# Minibinder design against an Alteromonadales SAM-dependent methyltransferase

The target is a SAM-dependent methyltransferase from Alteromonadales, possibly one domain of it.

Target sequence: MTASALLQQYSTLFQPSGKPVLDLACGAGHNGLYLHQQQIPTIFADQNQTALTSIAAVSGVSTEQCWQVDFEHGEQQLPANHYQGIVVFRYLHRPLIDAIKQAVCSGGIVIYETFTVENRQFGRPNRDAFLLQLGELKAMFSDWECLHYFEGIERNPNRAIAQIVCKKP

Starting minibinder: MTAEEQILEAAANNEALYKEFTRNAERYLPELKGNPELLQFVAELQDEARFIPDDPEGIPTDEEMDAFWQEFLAQ

This is the structural model for those sequences.
């Protein structure tokens, strides 16, 4: 599947104008490209320039929408109150969570899905640094309005994940 | 075995190869320019490599990286 099912289900929360949605650690950009195709203003951020080069080759995507950045090494800061939403898939860097929350505008949306510690039984990711503890994702956003939360095991393919969709007060 | 399956098997056996590659793909594969299929393939490898921790003692040499890609390109 090209874009996450969670994103497809909740992308109608984003507006087709105004401040952009950030596809944070976007990789090949499948999620951000889905938003772009829905005419939602989108920024693609990733440390891998090759991935961003592939995204920028897509018709209608501008190089100004691509941001090469390493959120884990250096003093990179997300701009405050800049995004109507931030989407994060298959990525976890705990020191960045407060910056993510500050970068979303009031009333803005975070969609976040990644793996939990229960994923070790299925292979990668299997290292603590990449894995949410059970309940951790919900706790990170406990001061926001929770629109959706799931934590458990999915099949076909097997993976253990947590998902949240939440709105900044 | 498909080329994708061979690459995934190599990644399982040499995490350092994947990790160094994702940091420096253009250095090891200058033919990335002008090859959209290769760019997409590298981007998918980079997505998998995000779950590999850094290992500075396991950094592959340029020769090891070249051998990796010669085997892939021969497919």
């Amino acid at each position: 599947m090209t874009a996450s099912a969670l994103l497809q289900q909740y992308s109608t929360l984003f507006q087709p104008s105004g401040k952009p949605v950030l596809d944070l650690a976007c990789g090949a950009g499948h999620n951000g490209l889905y938003l772009h195709q829905q005419q939602i203003p989108t920024i693609f951020a990733d440390q891998n320039q090759t991935a961003l080069t592939s995204i920028a080759a897509v018709s209608g995507v501008s190089t100004e929408q691509c941001w090469q950045v390493d959120f884990e090494h250096g003093e990179q800061q997300l701009p405050a109150n800049h995004y109507q939403g931030i989407v994060v898939f298959r990525y976890l860097h705990r020191p960045l969570i407060d910056a993510i929350k500050q970068a979303v505008c009031s009333g803005g949306i975070v969609i976040y899905e990644t793996f939990t510690v229960e994923n070790r039984q299925f292979g990668r990711p299997n290292r603590d640094a990449f894995l949410l503890q059970l309940g951790e994702l919900k706790a990170m956003f406990s001061d926001w309005e929770c629109l959706h939360y799931f934590e458990g095991i999915e099949r076909n393919p097997n993976r253990a994940i947590a998902q949240i969709v939440c709105k900044k007060p | 075995m498909t080329a994708e399956e061979q690459i995934l098997e190599a990644a399982a056996n040499n995490e350092a190869l994947y990790k160094e590659f994702t940091r420096n793909a253009e250095r090891y594969l200058p033919e990335l320019k002008g090859n959209p299929e290769l760019l997409q393939f590298v981007a998918e490898l980079q997505d998998e490599a995000r779950f590999i921790p850094d290992d500075p003692e396991g950094i592959p040499t340029d020769e090891e990286m070249d051998a990796f890609w010669q085997e892939f390109l021969a497919q």

All structures and binding outcomes here are computed, and none is measured.

## The binder's central helices

Candidate 1 applies N24R+P36E+Q40R to the starting design, which has no reliable placement on the target and so no contacts to compare. For the complex, this is predicted to be a strongly affinity-enhancing change, and it becomes the template. In binder helix 3, Arg40 hydrogen-bonds to the target's Ser54 and Ala28 backbone, while Glu36 rests against the target's Ala57. Arg24, in helix 2, makes no lasting contact. Arginine's reach and the removal of a helical proline may both help, but their effects are not separated.

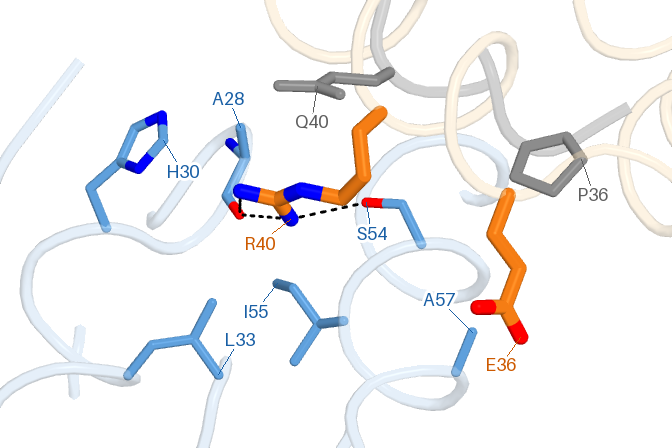
Q40R and P36E near the target's Ala28, Ser54 and Ala57, with old side chains gray, new ones orange and target residues blue. Dashes in these pictures mark polar contacts in a single prediction; the text follows the consensus of the predictions, so the two can differ.

Candidate 2 is E26K+R40K+P53M. The binder's Glu26 grazes the target's Gln49 and Thr50, Arg40 bonds to Ala28 and Ser54, and Pro53, in a loop, leans on Arg124. Introduced together, these mutations severely impair predicted binding, and the template stays. The model can no longer place the binder reliably. Lysine may be unable to reproduce arginine's hydrogen bonds, though either accompanying mutation could be responsible.

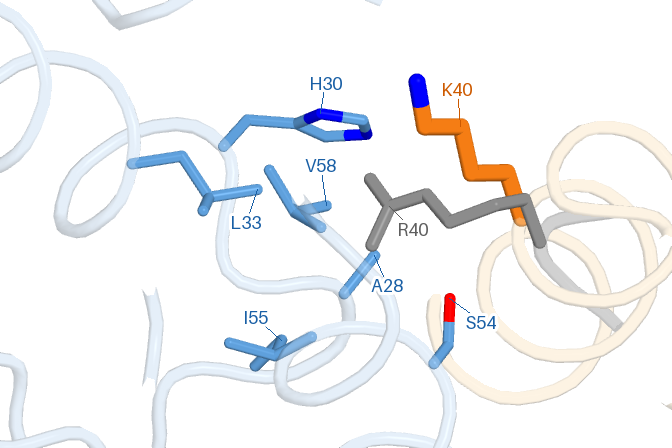
R40K beside the target's Ala28, His30 and Ser54.

Candidate 3 is D47S alone. The binder's Asp47, in helix 3, lies against the target's Gly27 and Ala28 and hydrogen-bonds to the Ala28 backbone. The computed result is a large loss relative to the template, with no dependable binding mode left. Serine is shorter and uncharged, which suggests that this target loop needs a carboxylate to accept its backbone hydrogen bond.

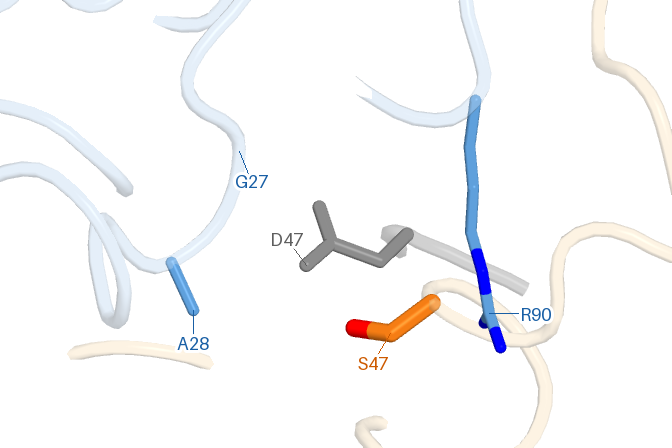
D47S near the target's Gly27, Ala28 and Arg90.

## Helix 2 and neighbouring helices

Candidate 4 is R23K+E26D, both in helix 2. The binder's Arg23 has no regular partner, and Glu26 only brushes the target's Gln49 and Thr50. The prediction makes this pair a winner for binding, and it becomes the template. Asp26 now hydrogen-bonds to the backbone of both target residues and to the Thr50 side chain, and the binder's Leu29 settles against Gln49. Lys23 stays free. These residues sit at the start of a target helix, where a short carboxylate can cap exposed backbone NH groups. That makes Asp26 the likelier contributor, although it is not tested alone.

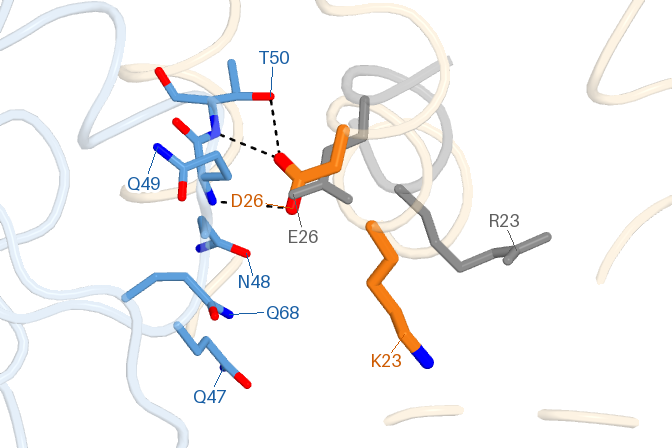
E26D and R23K with the target's Asn48, Gln49 and Thr50.

Candidate 5, D26Q+L39Q, replaces that capping aspartate along with the binder's Leu39, which lies against the target's Thr53 and Ser54. These mutations sharply reduce modelled binding and are dropped. No credible placement remains. Glutamine is probably too long and too weak an acceptor for the cap, and it also makes a nonpolar contact polar at position 39.

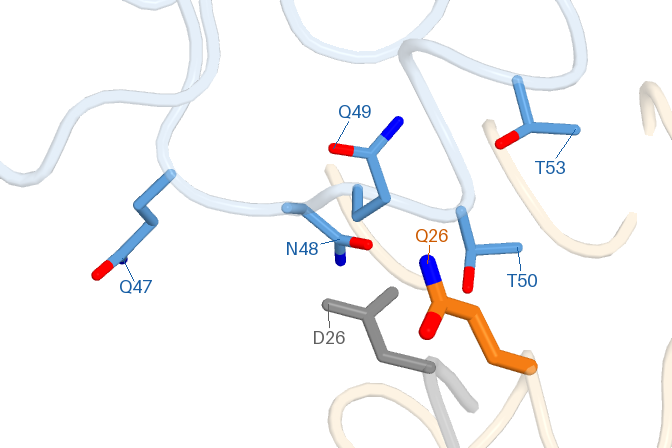
D26Q near the target's Gln49, Thr50 and Thr53.

Candidate 6 is E4R+G34K, in helices 1 and 2, where neither original residue holds a contact with the target. The variant is predicted to be a stronger binder than the template and replaces it. The new side chains do not engage the target either. Elsewhere, the binder's Arg40 and Asp47 regain contacts around the target's Gly27 and Ala28, while its Val42 and Ile52 lose theirs. Contacts at the mutated sites do not explain the gain, so any effect is probably indirect.

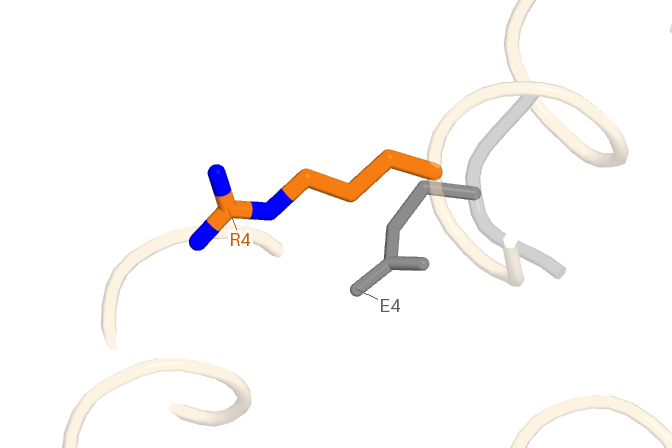
E4R, with no target residue close enough to be drawn.

Candidate 7 is L29T+R40I. The binder's Leu29 covers the target's Gln49 and Thr53, and Arg40 links Ala28 with Ser54. This is computed to be a strongly affinity-reducing change, so the template stays. The binder's position becomes uncertain. Isoleucine cannot make arginine's side-chain hydrogen bonds, threonine offers less nonpolar surface than leucine, and both are less comfortable in helices, so either could account for the loss.

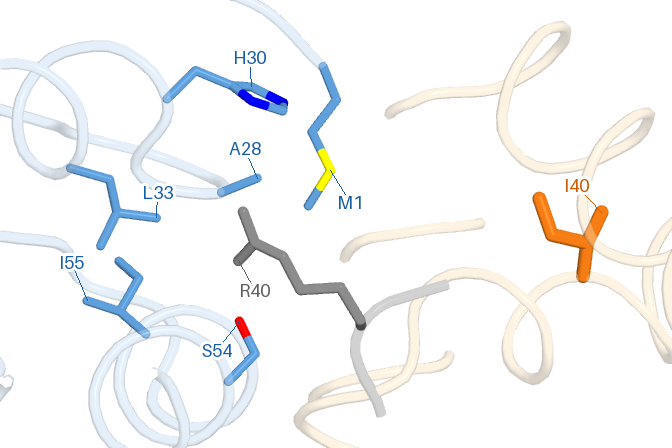
R40I, with the variant laid onto the earlier design's pose, near the target's Ala28, His30 and Ser54.

Candidate 8 is A25R+D47W. The binder's Ala25 sits against the target's Thr50, while Asp47 bonds to the Ala28 backbone and, in this template, forms a salt bridge with Arg90. The pair badly impairs predicted binding and is not kept. Arg25 reaches the target's Asn48, and Trp47 spreads over Cys26, Gly27, Phe89 and Arg90. However, the salt bridge and the Ala28 bond are gone, and the binder's Asp26 loses part of its cap. The added bulk seems a poor exchange for well-placed polar contacts.

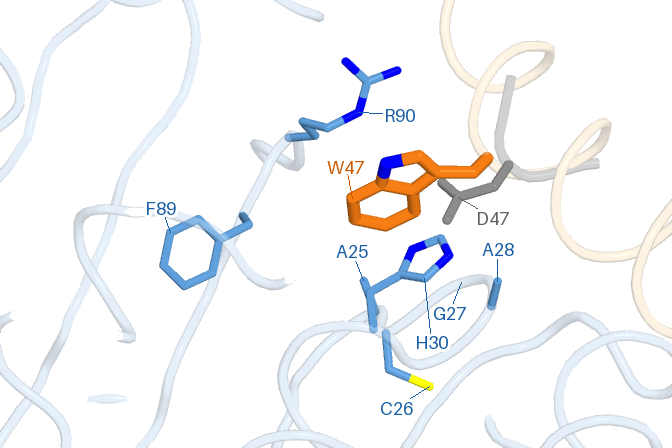
D47W among the target's Cys26, Gly27, Phe89 and Arg90.

## The binder loop and the helices before it

Candidate 9 is P56L, at a loop proline with no persistent target contact. The modelled result is a gain over the template, and the mutation is carried forward. Leu56 only skims the target's Arg124 and Arg127, but the binder's Asp55 gains a salt bridge to Arg127 and its Arg50 moves against Arg90. Removing this proline may let the loop present its neighbouring acid more favourably.

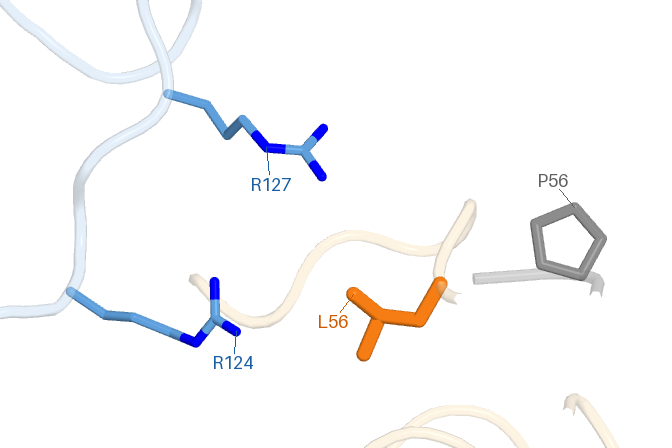
P56L near the target's Arg124 and Arg127, with the old binder laid onto the new pose.

Candidate 10 is A25L+E44V+P53N. The binder's Ala25 touches the target's Thr50, Glu44 hydrogen-bonds to His30, and Pro53 rests on Arg124 and Arg127. By prediction, this set loses by a wide margin, leaving the template unchanged. Leu25 still meets Thr50, but Val44 trades the His30 bond for contact with the target's Met1, and Asn53 keeps only Arg127. The binder's Asp26 and Asp47 each lose a backbone partner too, suggesting a disturbance across the interface.

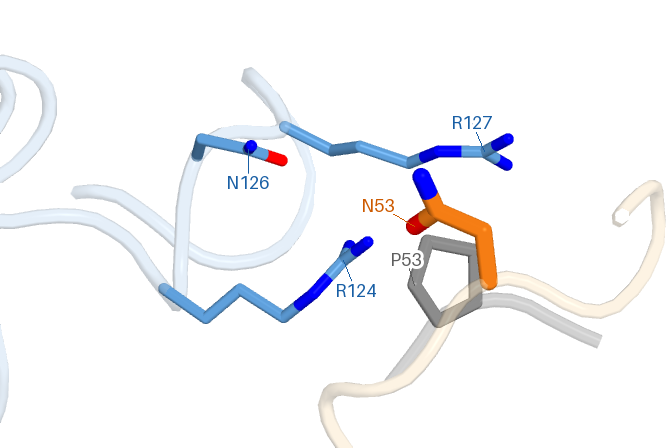
P53N beside the target's Arg124, Asn126 and Arg127.

Candidate 11 is E36L+A43L+D47N, all in helix 3. The binder's Glu36 touches the target's Ala57, Ala43 lightly meets Ala28, Thr50, Ala51 and Ser54, and Asp47 holds Ala28 and Arg90. The combination greatly reduces computed binding and is discarded. The model finds no trustworthy arrangement. Asparagine keeps aspartate's shape but, like serine and tryptophan, lacks its charge. Leucine may also crowd the space around position 43.

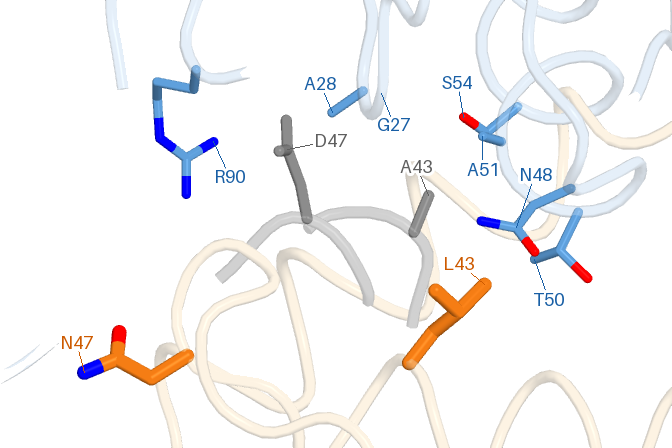
D47N and A43L, with the variant laid onto the earlier design's pose, near the target's Ala28, Thr50, Ser54 and Arg90.

Candidate 12 is F51N+Q70R. The binder's loop residue Phe51 nestles among the target's Arg90, Phe115, Pro125 and Phe130, whereas Gln70, in helix 4, has no steady partner. Predicted binding is about the same as the template's, so the template stays. Asn51 retains only Pro125, Arg70 remains free, and the binder's Pro53 picks up Phe130. That new contact may compensate, but the aromatic ring appears less necessary than its surroundings suggest.

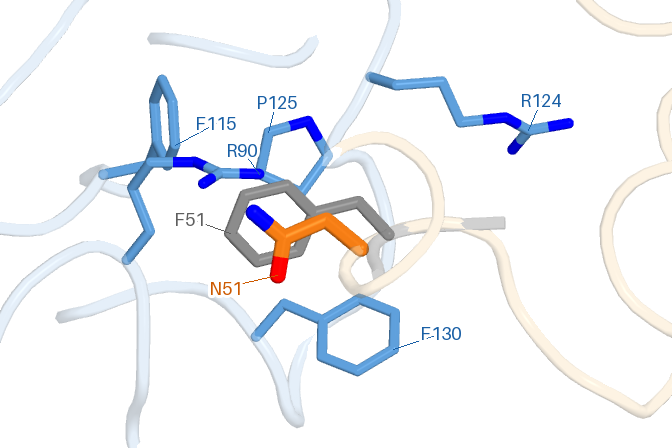
F51N among the target's Arg90, Phe115, Pro125 and Phe130.

Candidate 13 is L32Y+L39F. The binder's Leu32 just reaches the target's Thr50, and Leu39 lies along Thr53 and Ser54. This is expected to be a strongly affinity-reducing change and is not adopted. The complex no longer has a well-defined arrangement. Aromatic rings may fit poorly against this helix face. With the earlier glutamine variant, this hints that position 39 prefers a medium aliphatic side chain, though neither test isolates it.

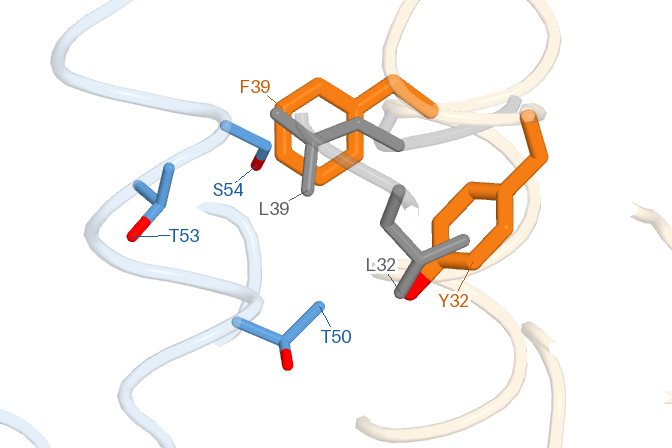
L39F and L32Y facing the target's Thr50, Thr53 and Ser54.

## Around the target's Arg90, Arg124 and Arg127

Candidate 14 is P53L alone, replacing the binder proline that rests on the target's Arg124 and Arg127. It impairs predicted binding, and the template stays. Leu53 keeps Arg127 and reaches Phe130 but leaves Arg124, which the binder's Ile52 now touches. The binder's Arg50 also loses its packing against Arg90. Proline's rigid ring probably holds this loop in a useful shape.

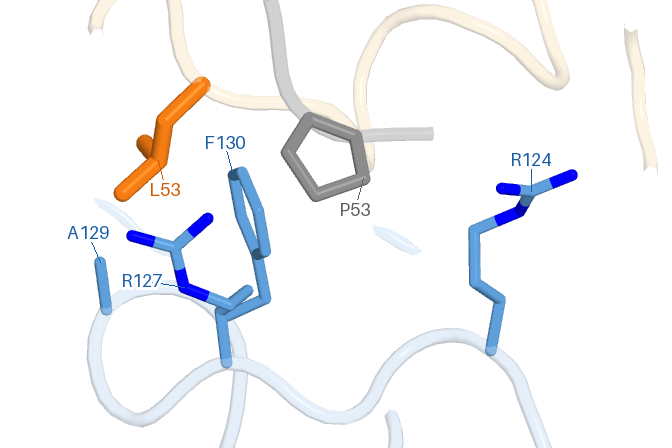
P53L near the target's Arg124, Arg127 and Phe130.

Candidate 15 is E15V+D55Y. The binder's Glu15 and Asp55 form salt bridges with the target's Arg124 and Arg127, respectively. The computed result is a loss relative to the template, and neither mutation is kept. Val15 only grazes Arg124, Tyr55 finds no stable partner, and the binder's Pro53 slips off Arg124. These arginines seem to favour acidic partners, although the two bridges are not tested separately.

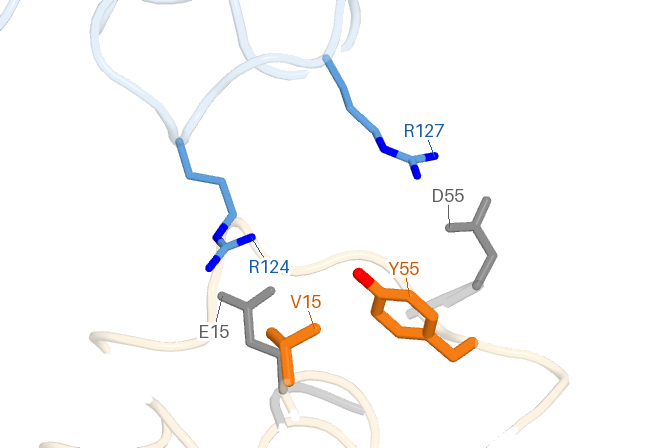
E15V and D55Y with the target's Arg124 and Arg127.

Candidate 16 is R50D+P53Y. The binder's Arg50 hydrogen-bonds to the backbone of the target's Ala25, Phe89 and Arg90, despite sitting near Arg90's positive charge. Pro53 lies on Arg124 and Arg127. The prediction makes this pair a loser for binding, so the template stands. Asp50 merely brushes the target's Phe130. Tyr53 keeps both arginine contacts and hydrogen-bonds to Asn126 and Arg127, and the binder's Glu48 gains a salt bridge to Arg90. Those additions apparently cannot repay the loss of Arg50's backbone bonds, proline's rigidity, or both.

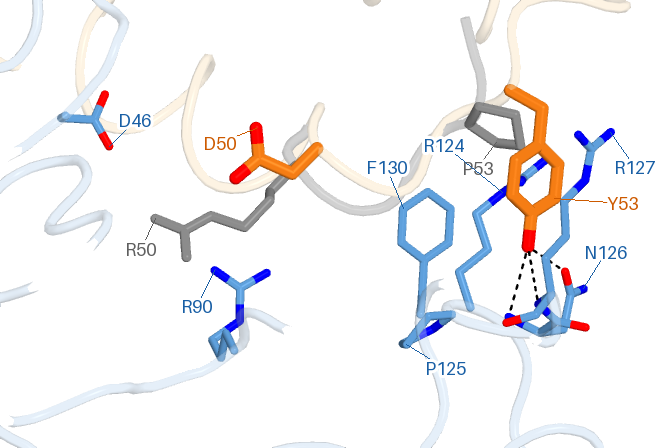
R50D and P53Y near the target's Arg90, Arg124, Asn126, Arg127 and Phe130.

## The overall interface

The best design is candidate 9, which carries E4R+R23K+N24R+E26D+G34K+P36E+Q40R+P56L. It has a confidently modelled interface and is predicted to bind far better than the start.

Final sequence: MTAREQILEAAANNEALYKEFTKRADRYLPELKKNEELLRFVAELQDEARFIPDDLEGIPTDEEMDAFWQEFLAQ

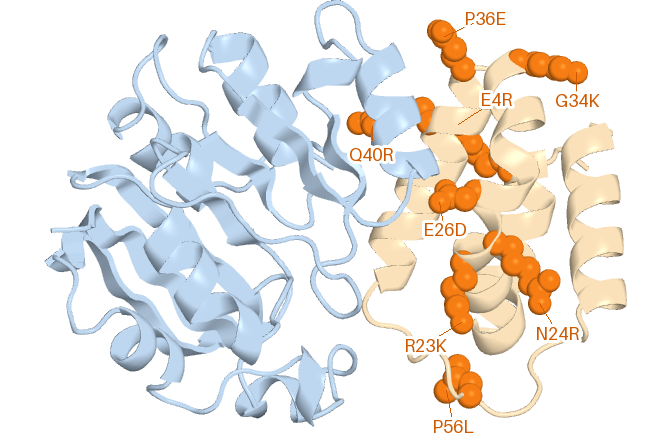
The final complex, with the target pale blue, the binder pale orange and side chains that differ from the start as orange spheres.

The predictions favour a binder that satisfies the target's exposed backbone. Binder Asp47, which bonds to the target's Ala28 and pairs with Arg90, has the clearest support. Binder Asp26 caps the target helix at Gln49 and Thr50, while binder Arg40 and Arg50 donate hydrogen bonds around the target's Ala28 and Arg90. Acids at binder positions 15, 44 and 55 suit the target's Arg124, His30 and Arg127, respectively.

Against the target helix bearing Thr50, Thr53 and Ser54, the predictions favour alanine at binder positions 25 and 43 and leucine at 29, 32 and 39, although this evidence comes from combined mutations. In the binder loop they favour proline at 53 and leucine over proline at 56, while position 51 appears tolerant. They disfavour neutralising the interface acids, replacing the backbone-bonding arginines, and adding bulk merely to gain contact.